# Side-chain substitutions in a minibinder against a SiaC family domain

The starting design was a helical minibinder of 66 residues, modelled with its first two helices against a largely helical surface of the target, a SiaC family regulatory phosphoprotein domain-containing protein from unclassified Bacteroidota. All structures and changes in binding described here were computed, and none was measured.

Target sequence: MENLIYKSTKSTPDINLDATNNLIEISGQSYPEDSTTFYQPVFSWIKEYLTQATSKVNVKFKLVYLNTSSSKCVMTILDMLEDAHAEGKEIVVNWHYDSENDAALESGEDFREDLDLNFNLVED

Starting binder sequence: SEMGAAARRAAFLVRQVARGPPEDEIRETLRELLQMIRNLPPDERARILRELKANPRLRAIYRELQ

On the binder's first helix, Arg8, Arg15 and Arg19 formed salt bridges with target aspartates, Arg9 hydrogen-bonded to target Thr76, and Phe12 and Leu13 provided nonpolar contacts. On its second helix, Glu25 reached target Thr68, while Thr29 and Glu32 met target Lys72. Each variant was built from the best design then available, termed the parent, and compared with it.

## 1. Arg8Gln/Arg9Pro

Relative to the parent, Arg8Gln/Arg9Pro seemed, in prediction, to strongly disfavor complex formation. Arg8 had formed salt bridges with target Asp79 and Asp83 while lying against Met75, Glu82 and Asp114, and Arg9 had hydrogen-bonded to Thr76. The variant could not be placed reliably on the target. Glutamine offers no charge to this acidic patch, and proline lacks the backbone NH that a helix needs, so either could have been responsible.

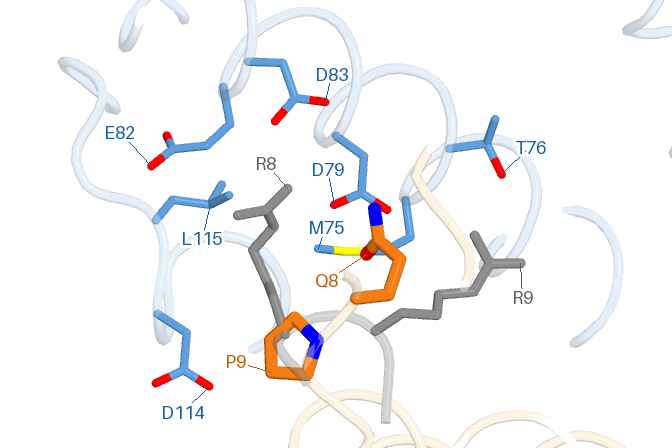
Arg8Gln/Arg9Pro overlaid on the parent's pose near target Thr76, Asp79 and Asp83, with old side chains in gray, new ones in orange and target residues in blue. Here and below, any dashes link polar atoms that lie close in one sampled model; only those that persist from model to model count as bonds in the text.

## 2. Arg8Lys/Gln16Asn

In the Arg8Lys/Gln16Asn variant, the predicted interaction was greatly weakened, and no dependable binding mode emerged. Lysine kept the charge at position 8 but lacks arginine's broad guanidinium group, which may be needed to span target Asp79 and Asp83. Gln16, also on the first helix, had only grazed target Ser71 and Asp110, and asparagine has still less reach.

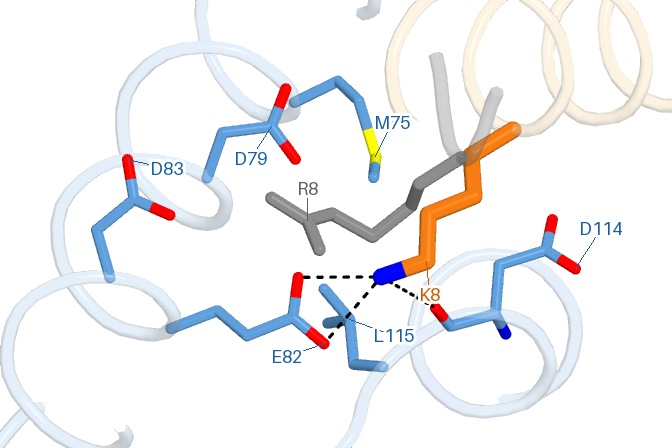
Arg8Lys beside target Met75, Asp79 and Asp83.

## 3. Arg8Asn/Arg19Thr

For Arg8Asn/Arg19Thr, computed binding became much worse, and the binder's position was uncertain. Arg19, further along the first helix, had paired with target Asp110. Short, neutral side chains can reproduce neither this salt bridge nor those of Arg8, so the variant probably gave up electrostatic support at both ends of the helix's contact face.

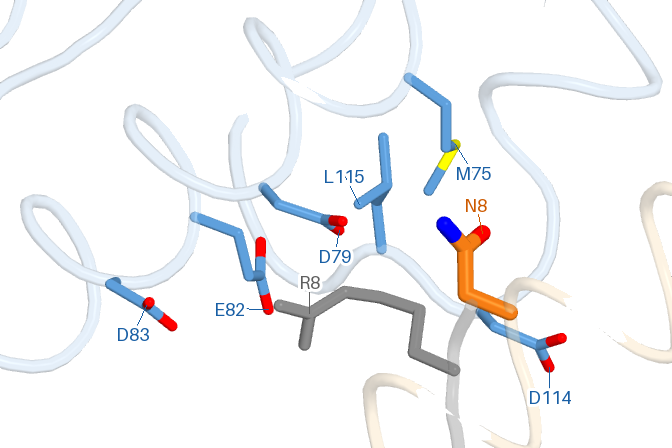
Arg8Asn overlaid on the parent's pose near target Asp79, Glu82 and Asp83.

## 4. Glu32Asp/Leu58Phe

Given Glu32Asp/Leu58Phe, the binder was expected to bind worse. Glu32 had formed a salt bridge with target Lys72, whereas Leu58, on the fourth helix, had no lasting target contact. Aspartate retains the charge but is one methylene shorter and less suited to a helix, and phenylalanine might have disturbed the binder's own packing. No trustworthy model of the complex was available to distinguish these explanations.

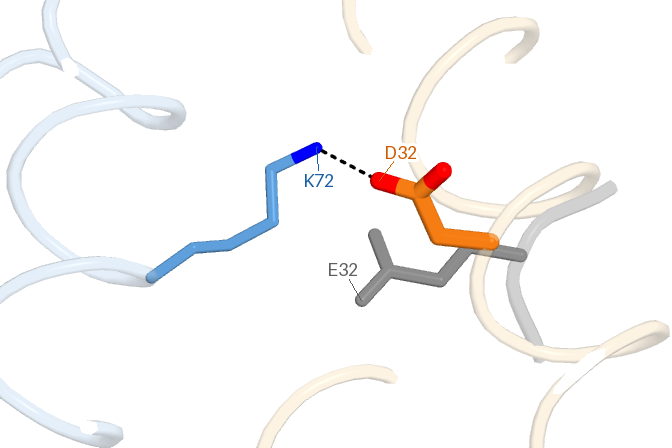
Glu32Asp and target Lys72.

## 5. Arg15Ser/Glu32Arg

Arg15Ser/Glu32Arg sharply weakened predicted binding and left the docking unresolved. Arg15 had hydrogen-bonded to the backbone of target Asp110, rested against Glu113 and paired with Asp114, a combination beyond the reach of serine. Arginine at position 32 also replaced the negative partner of target Lys72 with a like charge, which would presumably repel it.

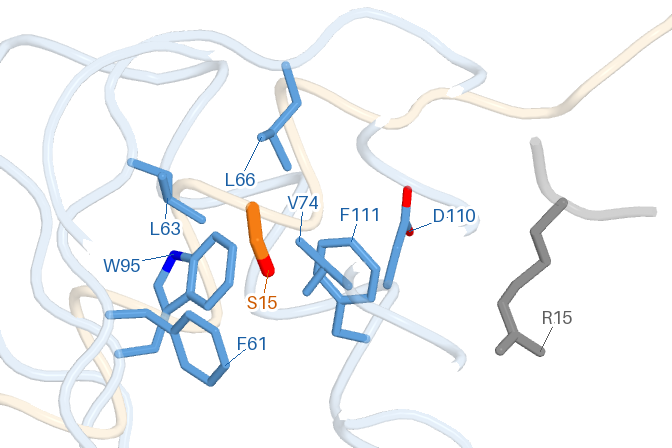
Arg15Ser overlaid on the parent's pose, with target residues including Val74, Asp110 and Phe111.

## 6. Glu2Lys/Arg9Glu

The Glu2Lys/Arg9Glu variant was predicted to bind worse, and its orientation remained in doubt. Glu2, near the amino terminus, had not engaged the target consistently. Glutamate at position 9 could not donate a hydrogen bond to target Thr76 as arginine can, and it brought negative charge toward Asp79. This was a plausible cost, although the reversal at position 2 may have contributed.

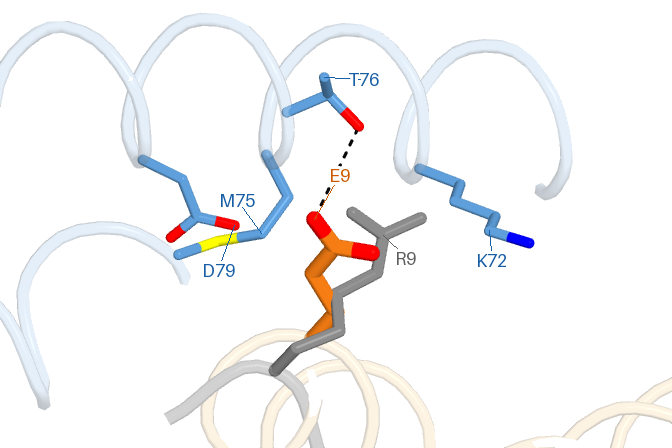
Arg9Glu near target Thr76 and Asp79.

## 7. Glu2Ala/Gln66Ala

Relative to the parent, Glu2Ala/Gln66Ala seemed to leave modelled complex formation essentially unaffected. These positions, at opposite ends of the binder, made no persistent target contact before or after substitution. Binder Glu25 gained some packing against target Thr68, without evident benefit. Neither substitution was retained.

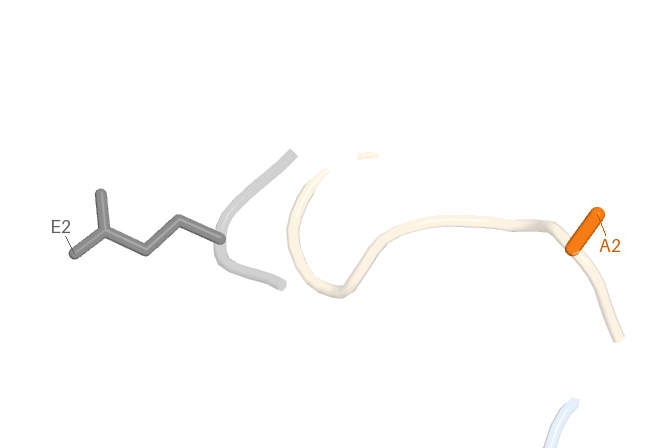
Glu2Ala, with the parent overlaid on the variant's pose and no target residue close enough to be drawn.

## 8. Glu25His/Glu32Trp

In the Glu25His/Glu32Trp variant, the computed interaction was severely weakened, with no well-defined arrangement of the two chains. The second helix had used Glu25 to hydrogen-bond to target Thr68 and Glu32 to pair with Lys72. Histidine offers a different hydrogen-bonding geometry and tryptophan cannot form a salt bridge, so both polar attachments may have suffered.

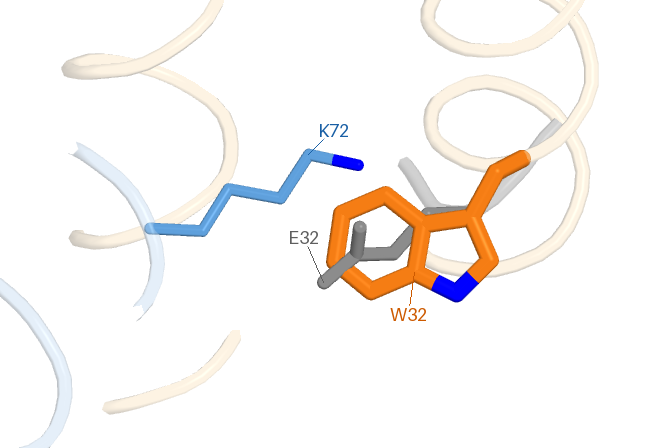
Glu32Trp and target Lys72.

## 9. Arg9Asn/Glu25Gln

With Arg9Asn/Glu25Gln, predicted binding became far worse, and the complex could not be modelled with confidence. The original residues had hydrogen-bonded to target Thr76 and Thr68, respectively. Amides can also make such bonds, but asparagine is much shorter than arginine, and glutamine is a weaker acceptor than glutamate. Polarity alone was apparently insufficient at one or both sites.

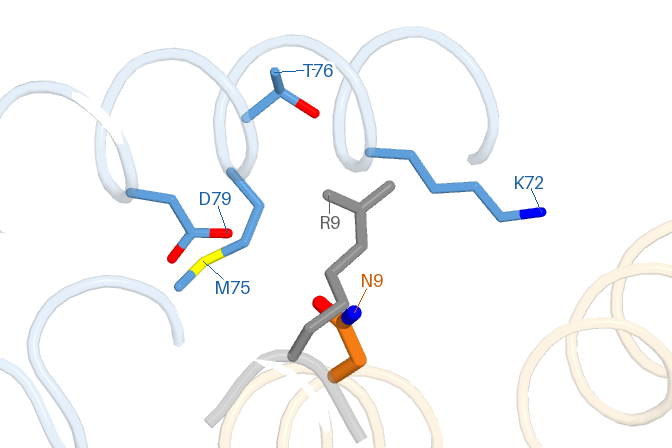
Arg9Asn overlaid on the parent's pose near target Lys72, Thr76 and Asp79.

## 10. Ala11Ile/Gln16Phe

Given Ala11Ile/Gln16Phe, the binder was expected to bind much worse. Ala11 had made only marginal contact with target Asp114, as had Gln16 with Ser71 and Asp110. Branched isoleucine or the rigid phenylalanine ring may have crowded the first helix against the target, but the variant's placement was too uncertain to show a clash.

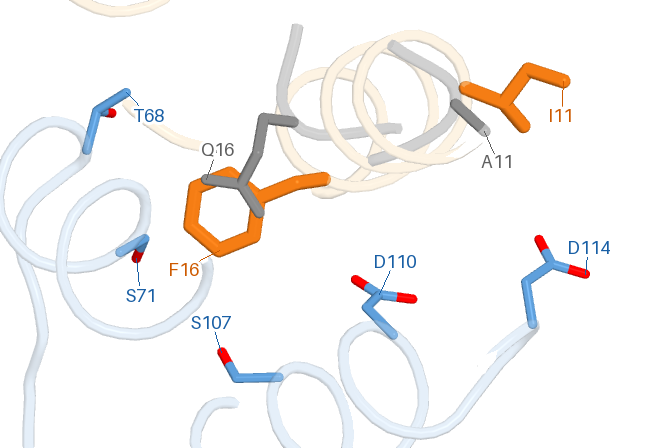
Ala11Ile/Gln16Phe near target Thr68, Ser71, Asp110 and Asp114.

## 11. Arg8Trp/Phe12Leu

Arg8Trp/Phe12Leu greatly weakened computed binding, and no convincing bound structure was obtained. Tryptophan put a bulky, uncharged ring where Arg8 had paired with target Asp79 and Asp83. Phe12 had nestled against Ser71, Met75 and Phe111, and the smaller, nonaromatic leucine probably covered this patch less completely.

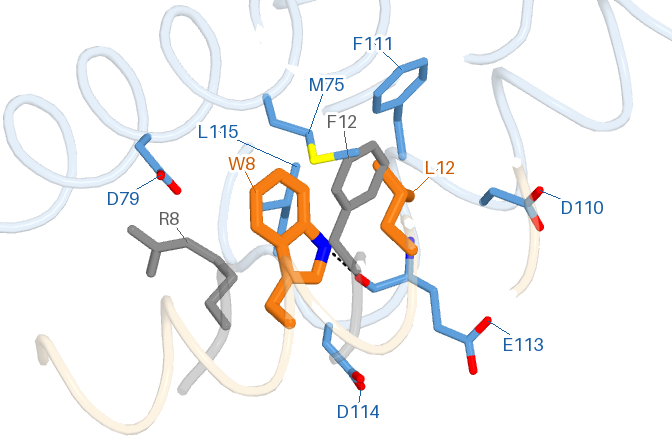
Arg8Trp/Phe12Leu near target Met75, Asp79, Phe111 and Asp114.

## 12. Gln16Leu/Ala60Arg

The Gln16Leu/Ala60Arg variant was predicted to bind far better. Where glutamine had merely brushed target Ser71 and Asp110, Leu16 settled against Thr68 and Ser71. Leucine favors helices and, lying one turn from Phe12 and Leu13, could extend their nonpolar face without burying a polar amide. Position 60, on the fourth helix, had no sustained target contact in either form. The contacts therefore pointed to Leu16, although its effect was not isolated. Both substitutions were carried forward in the new parent.

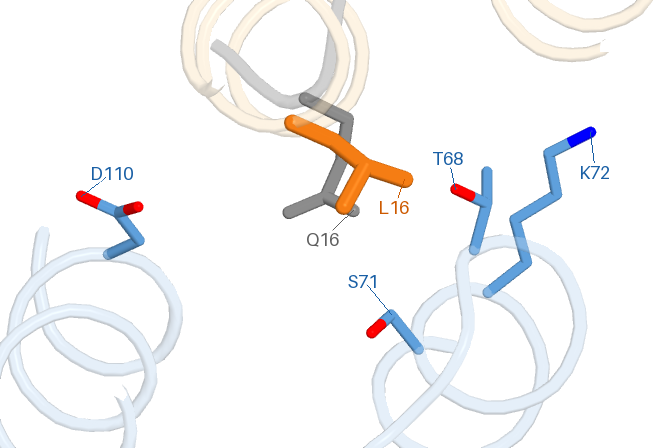
Gln16Leu among target Thr68, Ser71, Lys72 and Asp110.

## 13. Arg15Phe/Pro21Glu

Relative to the new parent, Arg15Phe/Pro21Glu seemed to strongly disfavor complex formation, and the prediction gave no reliable pose. Phenylalanine could supply neither the hydrogen bond from Arg15 to the backbone of target Asp110 nor its salt bridge with Asp114. Pro21 had scarcely contacted target Thr68, but replacing it may have loosened the loop between the binder's first two helices.

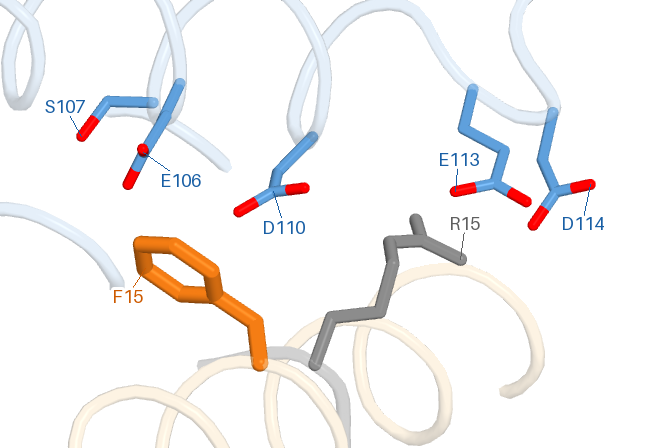
Arg15Phe near target Asp110, Glu113 and Asp114.

## 14. Phe12Trp/Arg19Gln

In the Phe12Trp/Arg19Gln variant, the modelled interaction was greatly weakened. Trp12 kept contact with target Ser71 and Met75 but met Lys72 in place of Phe111. Arg19 had hydrogen-bonded to Ser107 and paired with Asp110, whereas Gln19 only skimmed Asp110.

Other contacts shifted too. Binder Arg8 lost its packing against Met75 and its salt bridge with Asp83, and Arg9 lost its hydrogen bond to Thr76. New contacts, from the binder's Ser1 backbone to Asp83, Arg9 to Met75 and Arg15 to Asp110, evidently did not compensate. The larger ring, the missing charge or both may have displaced the helix.

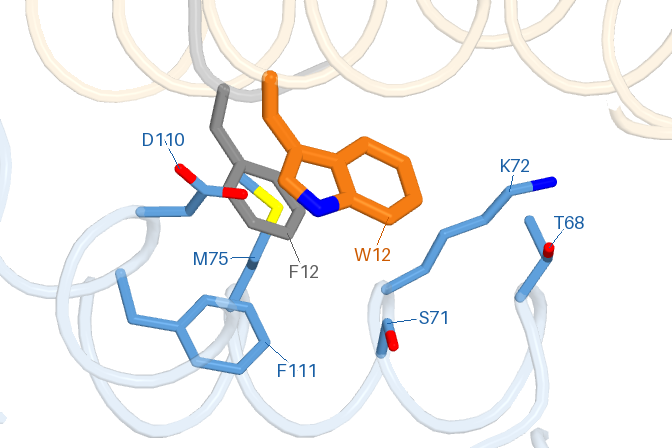
Phe12Trp among target Ser71, Lys72, Met75 and Phe111.

## 15. Glu2Ala/Arg63Glu

For Glu2Ala/Arg63Glu, predicted binding became better. Neither position 2 nor position 63, on the fourth helix, touched the target consistently before or after, so the contacts did not explain the gain. Glu2Ala had earlier appeared in a neutral variant, which hinted at a role for Arg63Glu, but both the parent and the accompanying substitution differed. This variant became the parent, with both substitutions retained.

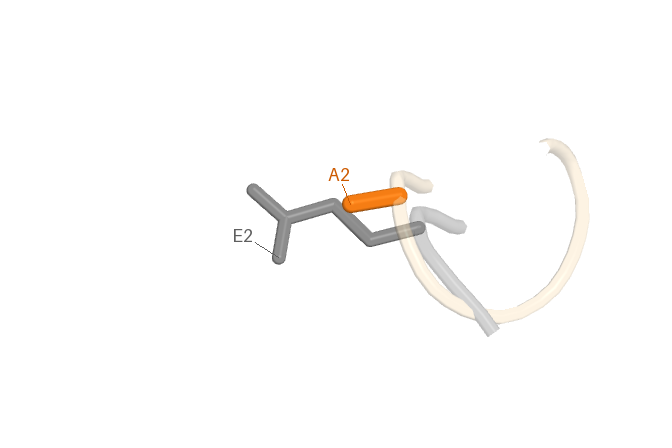
Glu2Ala, with no target residue near enough to be shown.

## 16. Arg8Asn/Leu16Glu

Given Arg8Asn/Leu16Glu, the binder was expected to bind far worse, and its position on the target was poorly determined. Asparagine again removed the charge facing target Asp79 and Asp83. Leu16, which in this parent lay against Thr68, Ser71 and Lys72, gave way to a carboxylate that would probably be costly to bury, despite the nearby lysine.

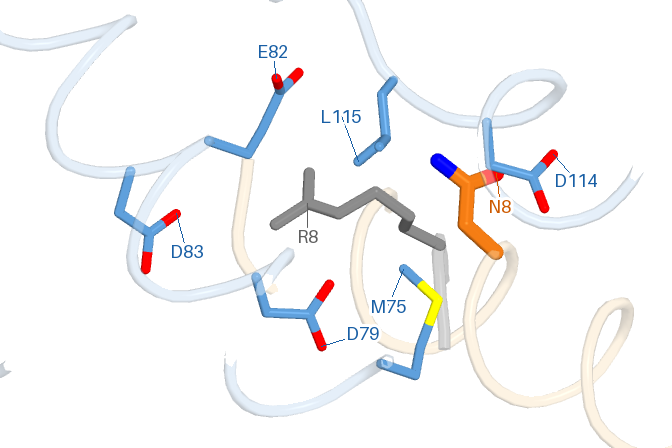
Arg8Asn near target Met75, Asp79 and Asp83.

## 17. Arg9Glu/Leu16Gln

Arg9Glu/Leu16Gln markedly weakened predicted binding and yielded no credible docking. Glutamate again replaced the arginine that bonded to target Thr76, while glutamine restored the polar starting residue in place of the leucine that covered Thr68, Ser71 and Lys72. The result was consistent with a preference for leucine at position 16, though the two effects could not be separated.

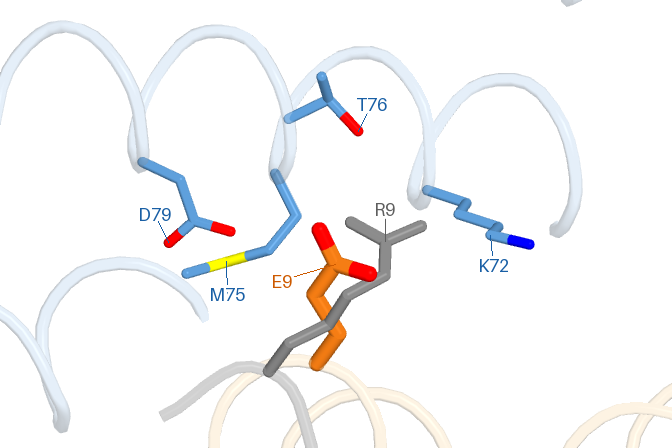
Arg9Glu beside target Lys72, Thr76 and Asp79.

## The final design and the target's preferences

The best design was variant 15, which carried Glu2Ala/Gln16Leu/Ala60Arg/Arg63Glu. It was predicted to bind far better than the starting design, and its interface was modelled with confidence.

Final binder sequence: SAMGAAARRAAFLVRLVARGPPEDEIRETLRELLQMIRNLPPDERARILRELKANPRLRRIYEELQ

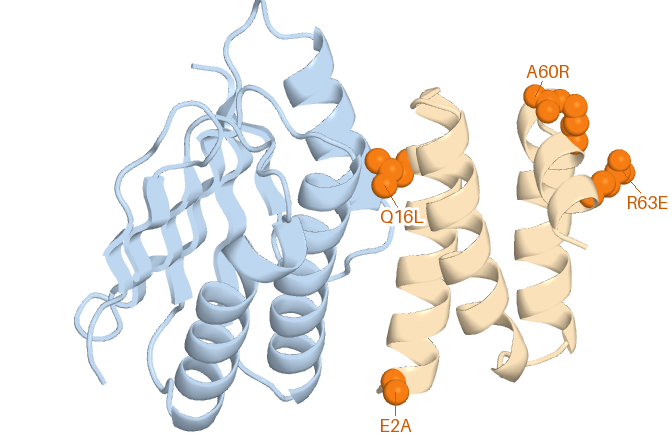
The final complex, with the target in pale blue, the binder in pale orange and side chains that differ from the start as orange spheres.

Because substitutions came in pairs, the preferences at single positions remained inferences. The predictions favored a first helix with a nonpolar center flanked by arginines. Binder Arg8 served target Asp79 and Asp83, Arg15 served Asp114 and the backbone of Asp110, Arg19 served Ser107 and Asp110, and Arg9 bonded to Thr76. In the center, the favored residues were phenylalanine at position 12, against Ser71, Met75 and Phe111, and leucine at position 16, against Thr68, Ser71 and Lys72. On the second helix, glutamates were preferred at positions 25 and 32, facing Thr68 and Lys72. Binder Leu13 and Thr29 also contacted Lys72 but were never varied.

The predictions disfavored variants that replaced the interface arginines, even with lysine at position 8, or that shortened, neutralized or reversed the second helix's contacting glutamates. They likewise argued against proline within the first helix, a smaller or larger side chain at position 12, and a polar or aromatic one at position 16. Overall, they favored long, charged side chains matched to the target's charges, around a closely fitted patch of phenylalanine and leucine.